# Minibinder variants against a Pedobacter TenI domain protein

The target was the thiamine phosphate synthase/TenI domain-containing protein from Pedobacter.

Target sequence: MNVIVIANPAIIDNESNKINQLFESGLDIFHLRKDSCTSAYCKQLISEIDEVYHDRIALHQYHELTDYFGIKRLHYKEEHRKQLQEAKTMFNLKGTVLSTSIHQLEEVNNLQGFDYTFFGPVFNSISKPGYAGVLNQDFKLPQRLNSTKLIALGGIDAENAETLHSMGFDGVALLGFIWNDPSKAIRNFKSIQERC

Starting binder sequence: SVAERATATIPGAIRYLQHIFVTAHDKPPLSDYAERALALLMHFVETRDEEYLRREGAKLVAEFERANAEETRRARRRMRQ

Backbone model:
């Protein structure tokens, strides 16, 4: 099962070193997302990540940095994806890996051309207080009509991650479990790998 | 320049216009740039006119970069008050 880590929305001290350590520990893909950073900060952060990992970084912002670093993974949040799709301007550029997010599971079948999508929150999320998870014992994944992989997001920790694999998710995305205590980021990441 | 480098290739121009759309869409002083970027992309879908996309794209990128830099400076001044 694929394991993805999403950047903390706020800047974290020494996060480039922690990101390198996550990759050294076997992280598949890192999603770079920040609430209030400049492109200069994002440039510096990526430059501090070992270049052998750059093809495993997905950009939520500053998509022009693809040319600067040879990054080929672009993420479109749900609202932007829908507007670009409605306008028929969602181009599938050669060599580009596309990801997005959905909050209605049925929408997974409208994502032709996307390699994967986040779906969540699947459990109650510490990083988004008051946002209830959608999974329960009666929950069933829809019939899949395309090859877009489905990545669970929201409230995932070492105690609940194994359930997602048995339910048929293709992977998990971690945010708060990694970054709520950055001193434990690597240990917490490895605890997920043990259960997947 | 940023505009010239960004639009040197068709994939580059498309990526930068999408970047303008994403960046400017939710920032009211800049929202016209999002509309203009989307319009250029839609025009390219209809015509496949690469010279038009690169030329008009470069102009829009240059205008956006100046406006975005000015808005960033204004926002920083407001935060100090």
């Amino acid at each position: 099962m694929n394991v993805i880590v999403i950047a903390n929305p706020a800047i974290i001290d020494n996060e480039s070193n922690k990101i390198n350590q996550l990759f050294e520990s076997g992280l598949d893909i890192f999603h770079l997302r920040k609430d209030s950073c400049t492109s200069a900060y994002c440039k510096q952060l990526i430059s501090e990540i070992d270049e052998v990992y750059h093809d495993r970084i997905a950009l939520h912002q500053y998509h022009e940095l693809t040319d600067y670093f040879g990054i080929k993974r672009l993420h479109y949040k749900e609202e932007h994806r829908k507007q670009l799709q409605e306008a028929k301007t969602m181009f599938n550029l050669k060599g580009t890996v596309l990801s997005t997010s959905i909050h209605q599971l049925e929408e997974v079948n409208n994502l032709q051309g996307f390699d994967y999508t986040f779906f969540g929150p699947v459990f109650n999320s510490i990083s988004k207080p008051g946002y209830a998870g959608v999974l329960n014992q009666d929950f069933k994944l829809p019939q899949r009509l395309n090859s877009t992989k489905l990545i669970a997001l929201g409230g995932i920790d070492a105690e609940n991650a194994e359930t997602l694999h048995s339910m048929g998710f293709d992977g998990v995305a971690l945010l708060g479990f990694i970054w709520n205590d950055p001193s434990k980021a690597i240990r917490n990441f490895k605890s997920i790998q043990e259960r997947c | 320049s940023v505009a010239e480098r960004a639009t040197a290739t068709i994939p580059g121009a498309i990526r930068y216009l999408q970047h303008i759309f994403v960046t400017a869409h939710d920032k009211p002083p800049l929202s016209d740039y999002a509309e203009r970027a989307l319009a250029l992309l839609m025009h390219f879908v209809e015509t496949r006119d690469e010279e038009y996309l690169r030329r008009e794209g470069a102009k829009l990128v240059a205008e956006f970069e100046r406006a975005n830099a000015e808005e960033t400076r204004r926002a920083r001044r407001r935060m100090r008050q």

A prediction model supplied every structure and judged every effect; nothing was measured in the lab.

## Helices 2 and 3 along the target's H80 to L93 stretch

The first step paired I14R with H25R in binder helix 2, and predicted affinity decreased sharply from the starting design. I14 had rested against the target's F91 and L93, while H25 had touched and hydrogen-bonded to its Q83. The variant could not be placed reliably. Arginine plausibly suits the greasy F91 patch poorly, but either mutation could have been responsible.

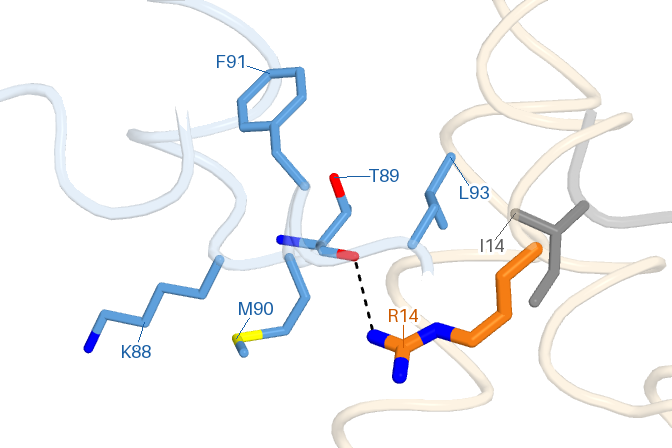
I14R beside target F91 and L93, with the old side chain gray, the new one orange and target residues blue. Dashes in these pictures mark polar contacts in a single prediction; the text counts only contacts that most of the models share.

F44I, in binder helix 3, also brought a large decrease in predicted affinity. F44 had lain against target F91, and with isoleucine the model found no convincing arrangement. A shorter, branched side chain may be unable to replace the contact between the two rings.

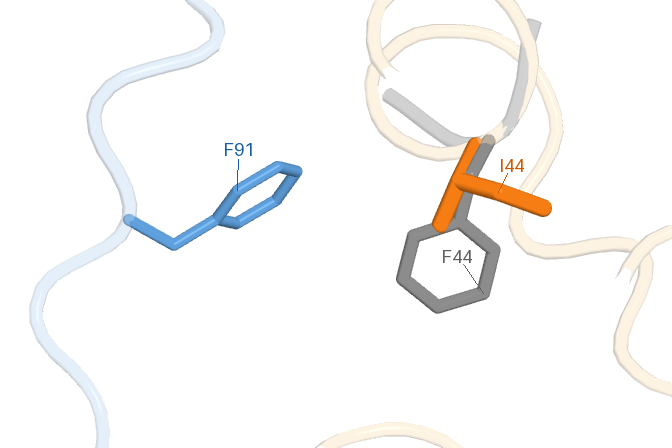
F44I near target F91, with the variant laid onto the earlier design's pose.

With V22L in helix 2, predicted affinity was essentially unchanged. Valine had touched target H80, and leucine reached Q83 and L84 as well. Binder Q18 and F21 gained contacts with target L84 and A87, respectively, but H19 lost target E64 and F21 lost target Q83. Gains and losses may have cancelled, and the starting design remained the running best.

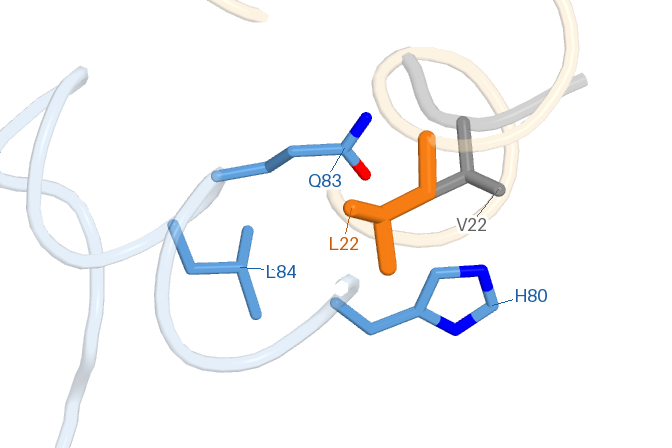
V22L with target H80, Q83 and L84, with the old binder laid onto the new pose.

The next step combined L38I and F44L in helix 3, and predicted affinity decreased. L38 had sat against the target's A87 and T89, and F44 against its F91. The new binding geometry was uncertain. Both replacements were hydrophobic, which suggests that shape mattered at one or both positions.

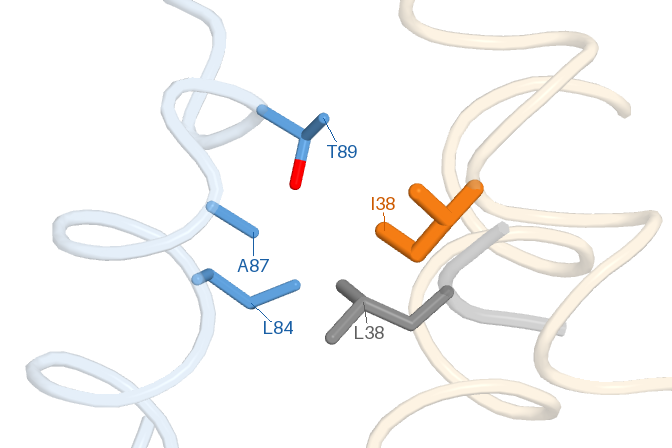
L38I beside target L84, A87 and T89.

Predicted affinity also decreased with L41Q. This helix 3 leucine had contacted target T89, and the glutamine variant gave no dependable pose. A long side chain ending in an amide may be costly to bury here without a hydrogen-bond partner.

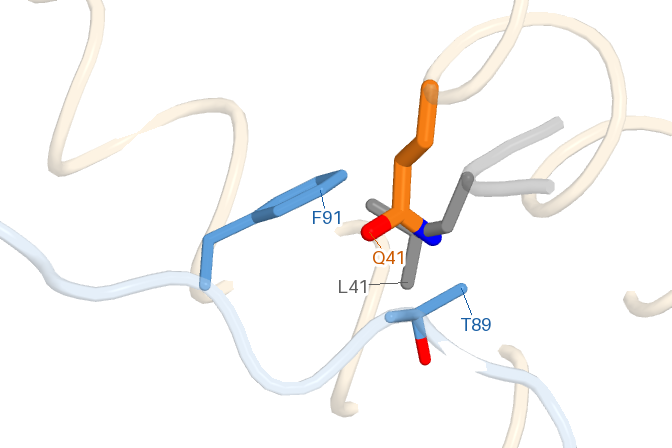
L41Q next to target T89 and F91.

Making V22S and H25E together in helix 2 decreased predicted affinity steeply. V22 had leaned on target H80, and H25 had hydrogen-bonded to target Q83. No trustworthy complex emerged. Serine offers less nonpolar surface, and glutamate might be repelled by target E79, but the step did not separate these effects.

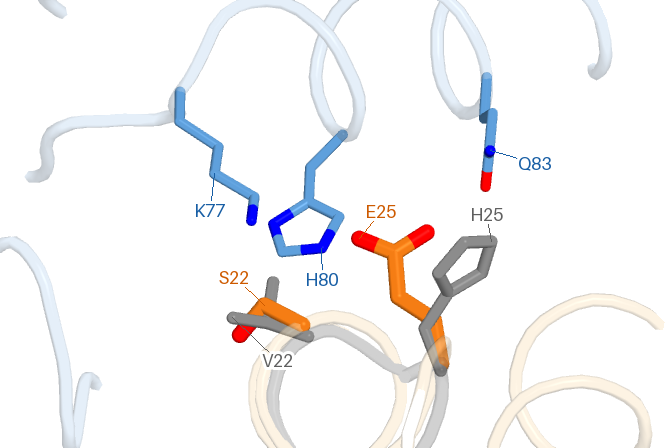
V22S and H25E with target K77, H80 and Q83, with the variant laid onto the earlier design's pose.

Q18S with L41T produced another large decrease in predicted affinity. Binder Q18 had hydrogen-bonded to the target's Y76 and the backbone of its T89, the residue that L41 touched. The model could not settle on a placement for the variant. Serine is probably too short to span the gap that glutamine bridged.

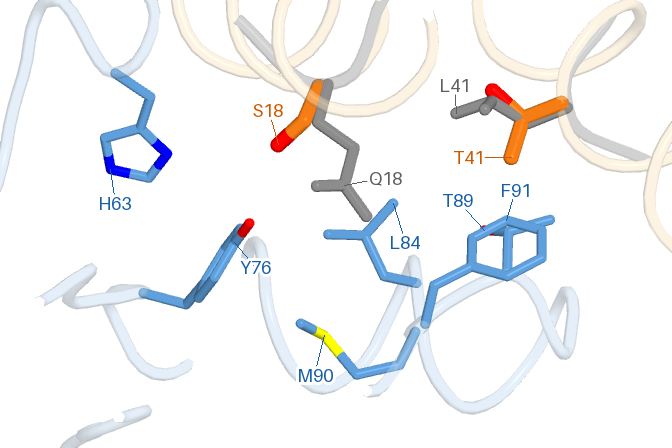
Q18S and L41T among target Y76, L84, T89 and F91, with the variant laid onto the earlier design's pose.

L41T alone left predicted affinity about level. Threonine kept the contact with target T89 and added F91, while binder I14 lost target L93 and binder D26 came near the like-charged target E79. Unlike glutamine, threonine is compact and has a methyl group, which may explain its tolerance. This pointed to Q18S, alone or in combination, as the cause of the previous loss. L41T was not kept.

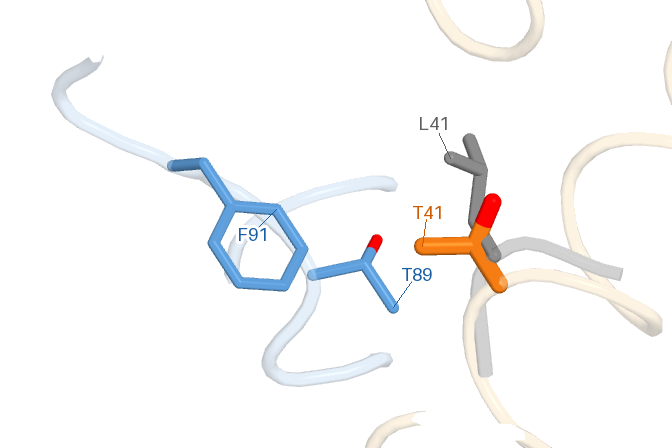
L41T beside target T89 and F91.

## The loop after helix 2

K27I increased predicted affinity greatly and gave a new running best. Neither lysine nor isoleucine at this binder loop position held a lasting contact with the target, so direct contacts did not explain the gain. Nearby, binder T23 now met target Y62, and H19 settled against target H63, trading its hydrogen bond to target E64 for one to the H63 backbone. Binder L38 lost target A87. The mutation may have altered how the loop seated the end of helix 2.

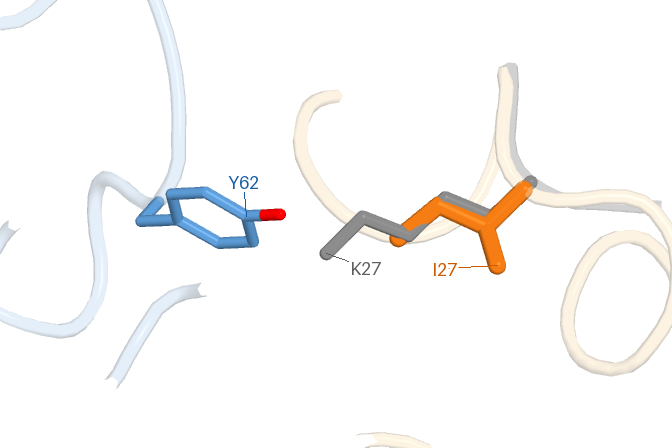
K27I and target Y62, with the old binder laid onto the new pose.

## The helical face and its margins

Adding I14L and R76E to the K27I design increased predicted affinity, and both were carried forward. L14 kept the contact with target F91 but gave up L93. In binder helix 4, position 76 only grazed the target's T38 and A40 with either side chain. Binder Q18 moved its hydrogen bond from the backbone of target T89 to that of F91, while H19 lost its bond to target H63 and L38 eased away from target T89. Leucine may have improved the fit around F91, or the charge reversal may have acted at a distance; neither was tested alone.

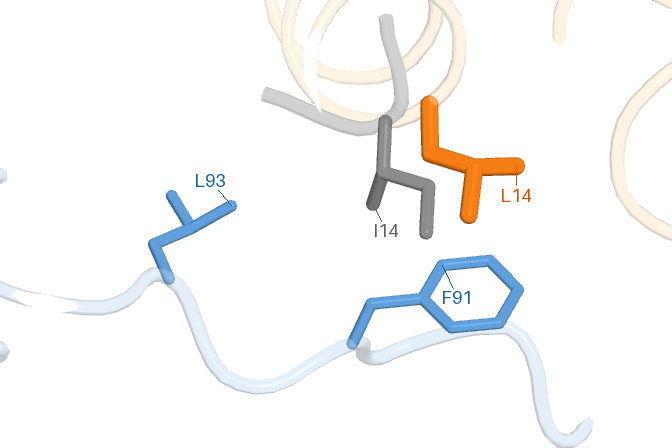
I14L beside target F91 and L93.

Predicted affinity held steady with H25M, which was not kept. In the running best, binder H25 touched the target's E79 and H80 and hydrogen-bonded to its H80 and Q83. Methionine retained only a contact with H80, but binder D26 no longer sat close to target E79. Relief of that repulsion may have offset the lost bonds, or the bonds may have contributed little.

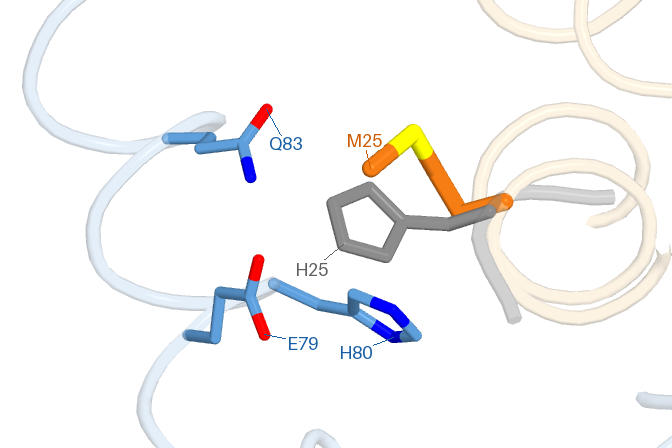
H25M with target E79, H80 and Q83.

L38N in helix 3 decreased predicted affinity. Leucine had by now only brushed the target's L84, A87 and T89. Asparagine formed a hydrogen bond to T89, but the binder shifted: its V2 met target E64, L65 and Y68, while its H19, F21 and V22 lost their packing against target E64, H80 and H63, respectively. The new interactions apparently did not make up for unseating helix 2.

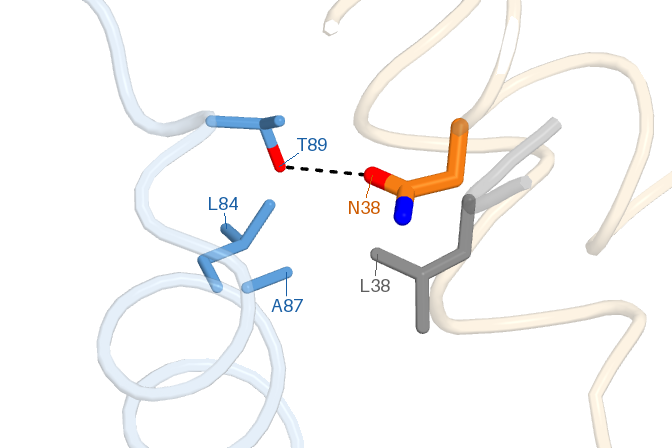
L38N near target L84, A87 and T89.

When Q18I and F21S were combined in helix 2, predicted affinity decreased sharply. Q18 had hydrogen-bonded to target Y76 and the F91 backbone, and the F21 ring had spread across the target's H80, Q83 and L84. The variant had no reliable docking position. Serine could hardly cover the same surface, although branching close to the backbone at position 18 may also have hurt.

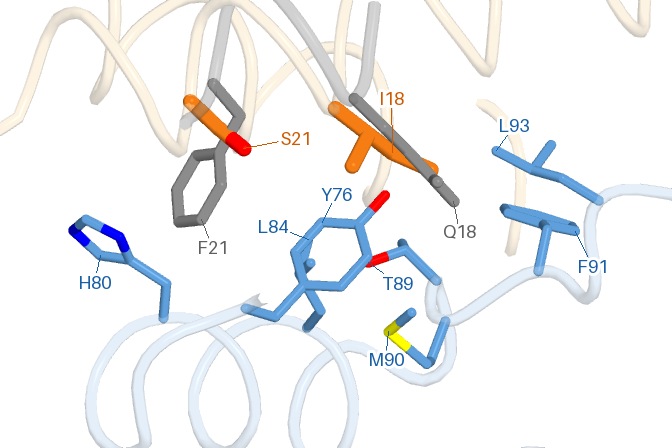
Q18I and F21S among target Y76, H80, L84 and F91.

## Helices 4 and 1 near the target's E64 and Y68

N68D in binder helix 4 led to a decrease in predicted affinity. Asparagine had made only glancing contact with target E64, and aspartate put a negative charge beside that glutamate. Binder V2 also gained a contact with target Y68. Because asparagine and aspartate are nearly the same shape, repulsion was the likely explanation.

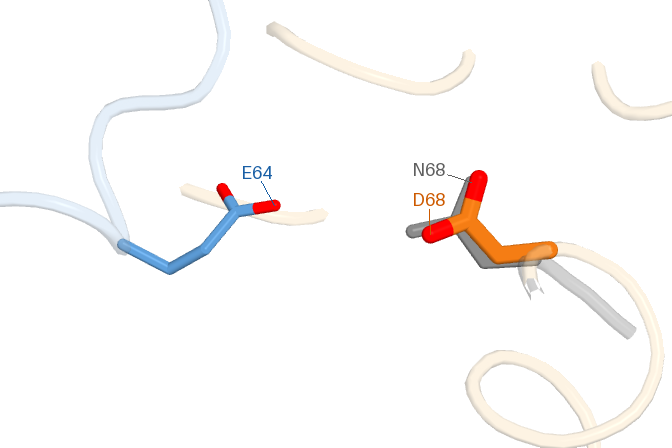
N68D next to target E64.

V2P in helix 1 made no appreciable difference to predicted affinity. Valine had no consistent partner on the target, and proline just skimmed its Y68, while binder E76 came to rest on target T38. Proline is often tolerated at the start of a helix, which may be why it cost nothing evident. The running best stayed as it was.

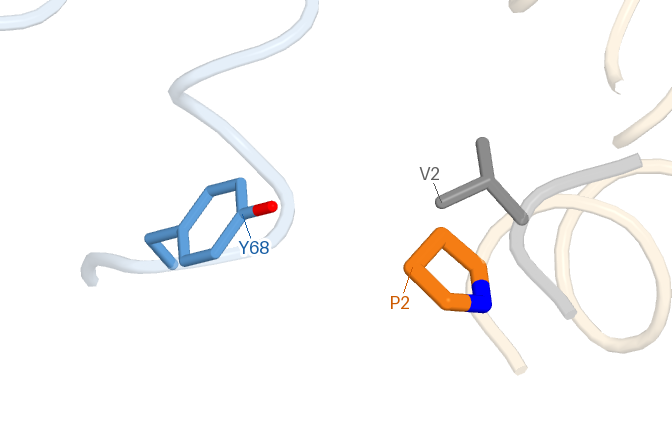
V2P near target Y68.

## The middle of helix 2

Q18L increased predicted affinity and was kept. Glutamine had touched target F91 and hydrogen-bonded to its backbone and to target Y76. Leucine gave up those bonds and nestled against the target's L84 and F91. Burying a nonpolar side chain there was probably worth more than polar bonds that must compete with water. Serine would offer little of this packing, and isoleucine had been tried only alongside F21S.

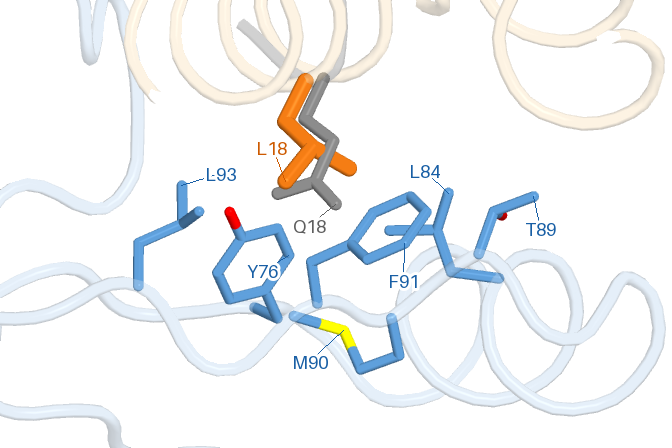
Q18L among target Y76, L84, T89 and F91.

## The whole interface

The best design overall carried I14L, Q18L, K27I and R76E, and its predicted affinity was far higher than that of the start.

Final binder sequence: SVAERATATIPGALRYLLHIFVTAHDIPPLSDYAERALALLMHFVETRDEEYLRREGAKLVAEFERANAEETRRAERRMRQ

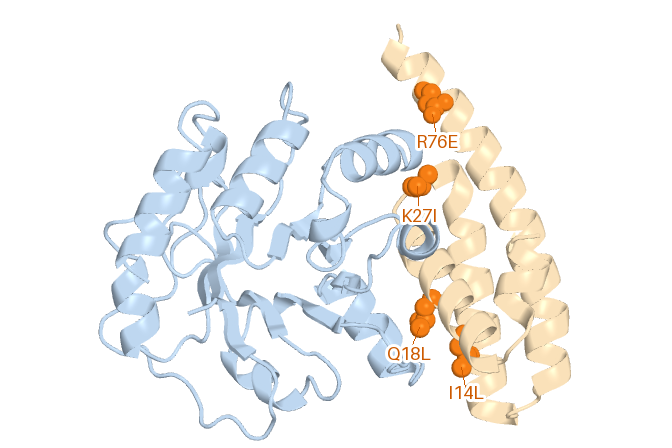
The final complex, with the target pale blue, the binder pale orange and the side chains that differ from the start as orange spheres.

The predictions favor a hydrophobic cluster around the target's F91, L84 and T89, supplied by binder L14, L18, L41 and V45, with M42 on target A87. Leucine is preferred to glutamine at position 18, and position 41 accepts leucine or threonine. Phenylalanine at 44 and leucine at 38 appear worth keeping, perhaps as structural support, although neither was a main contact in the final complex.

Along helix 2, the favored binder lays the aromatic F21 across target H80, Q83 and L84, and has valine or leucine at 22 and histidine or methionine at 25. Its Y16, H19 and T23 meet the target's Y62 to E64 stretch, and its D26 forms a salt bridge with target K77. Isoleucine is strongly favored over lysine at loop position 27, despite having no steady target partner.

The predictions disfavor isoleucine at binder position 44, asparagine at 38, glutamine at 41, and a negative charge at 68 beside target E64. Serine at 18, 21 or 22, arginine at 14 and charged residues at 25 also look risky, though each was seen only in a paired mutation.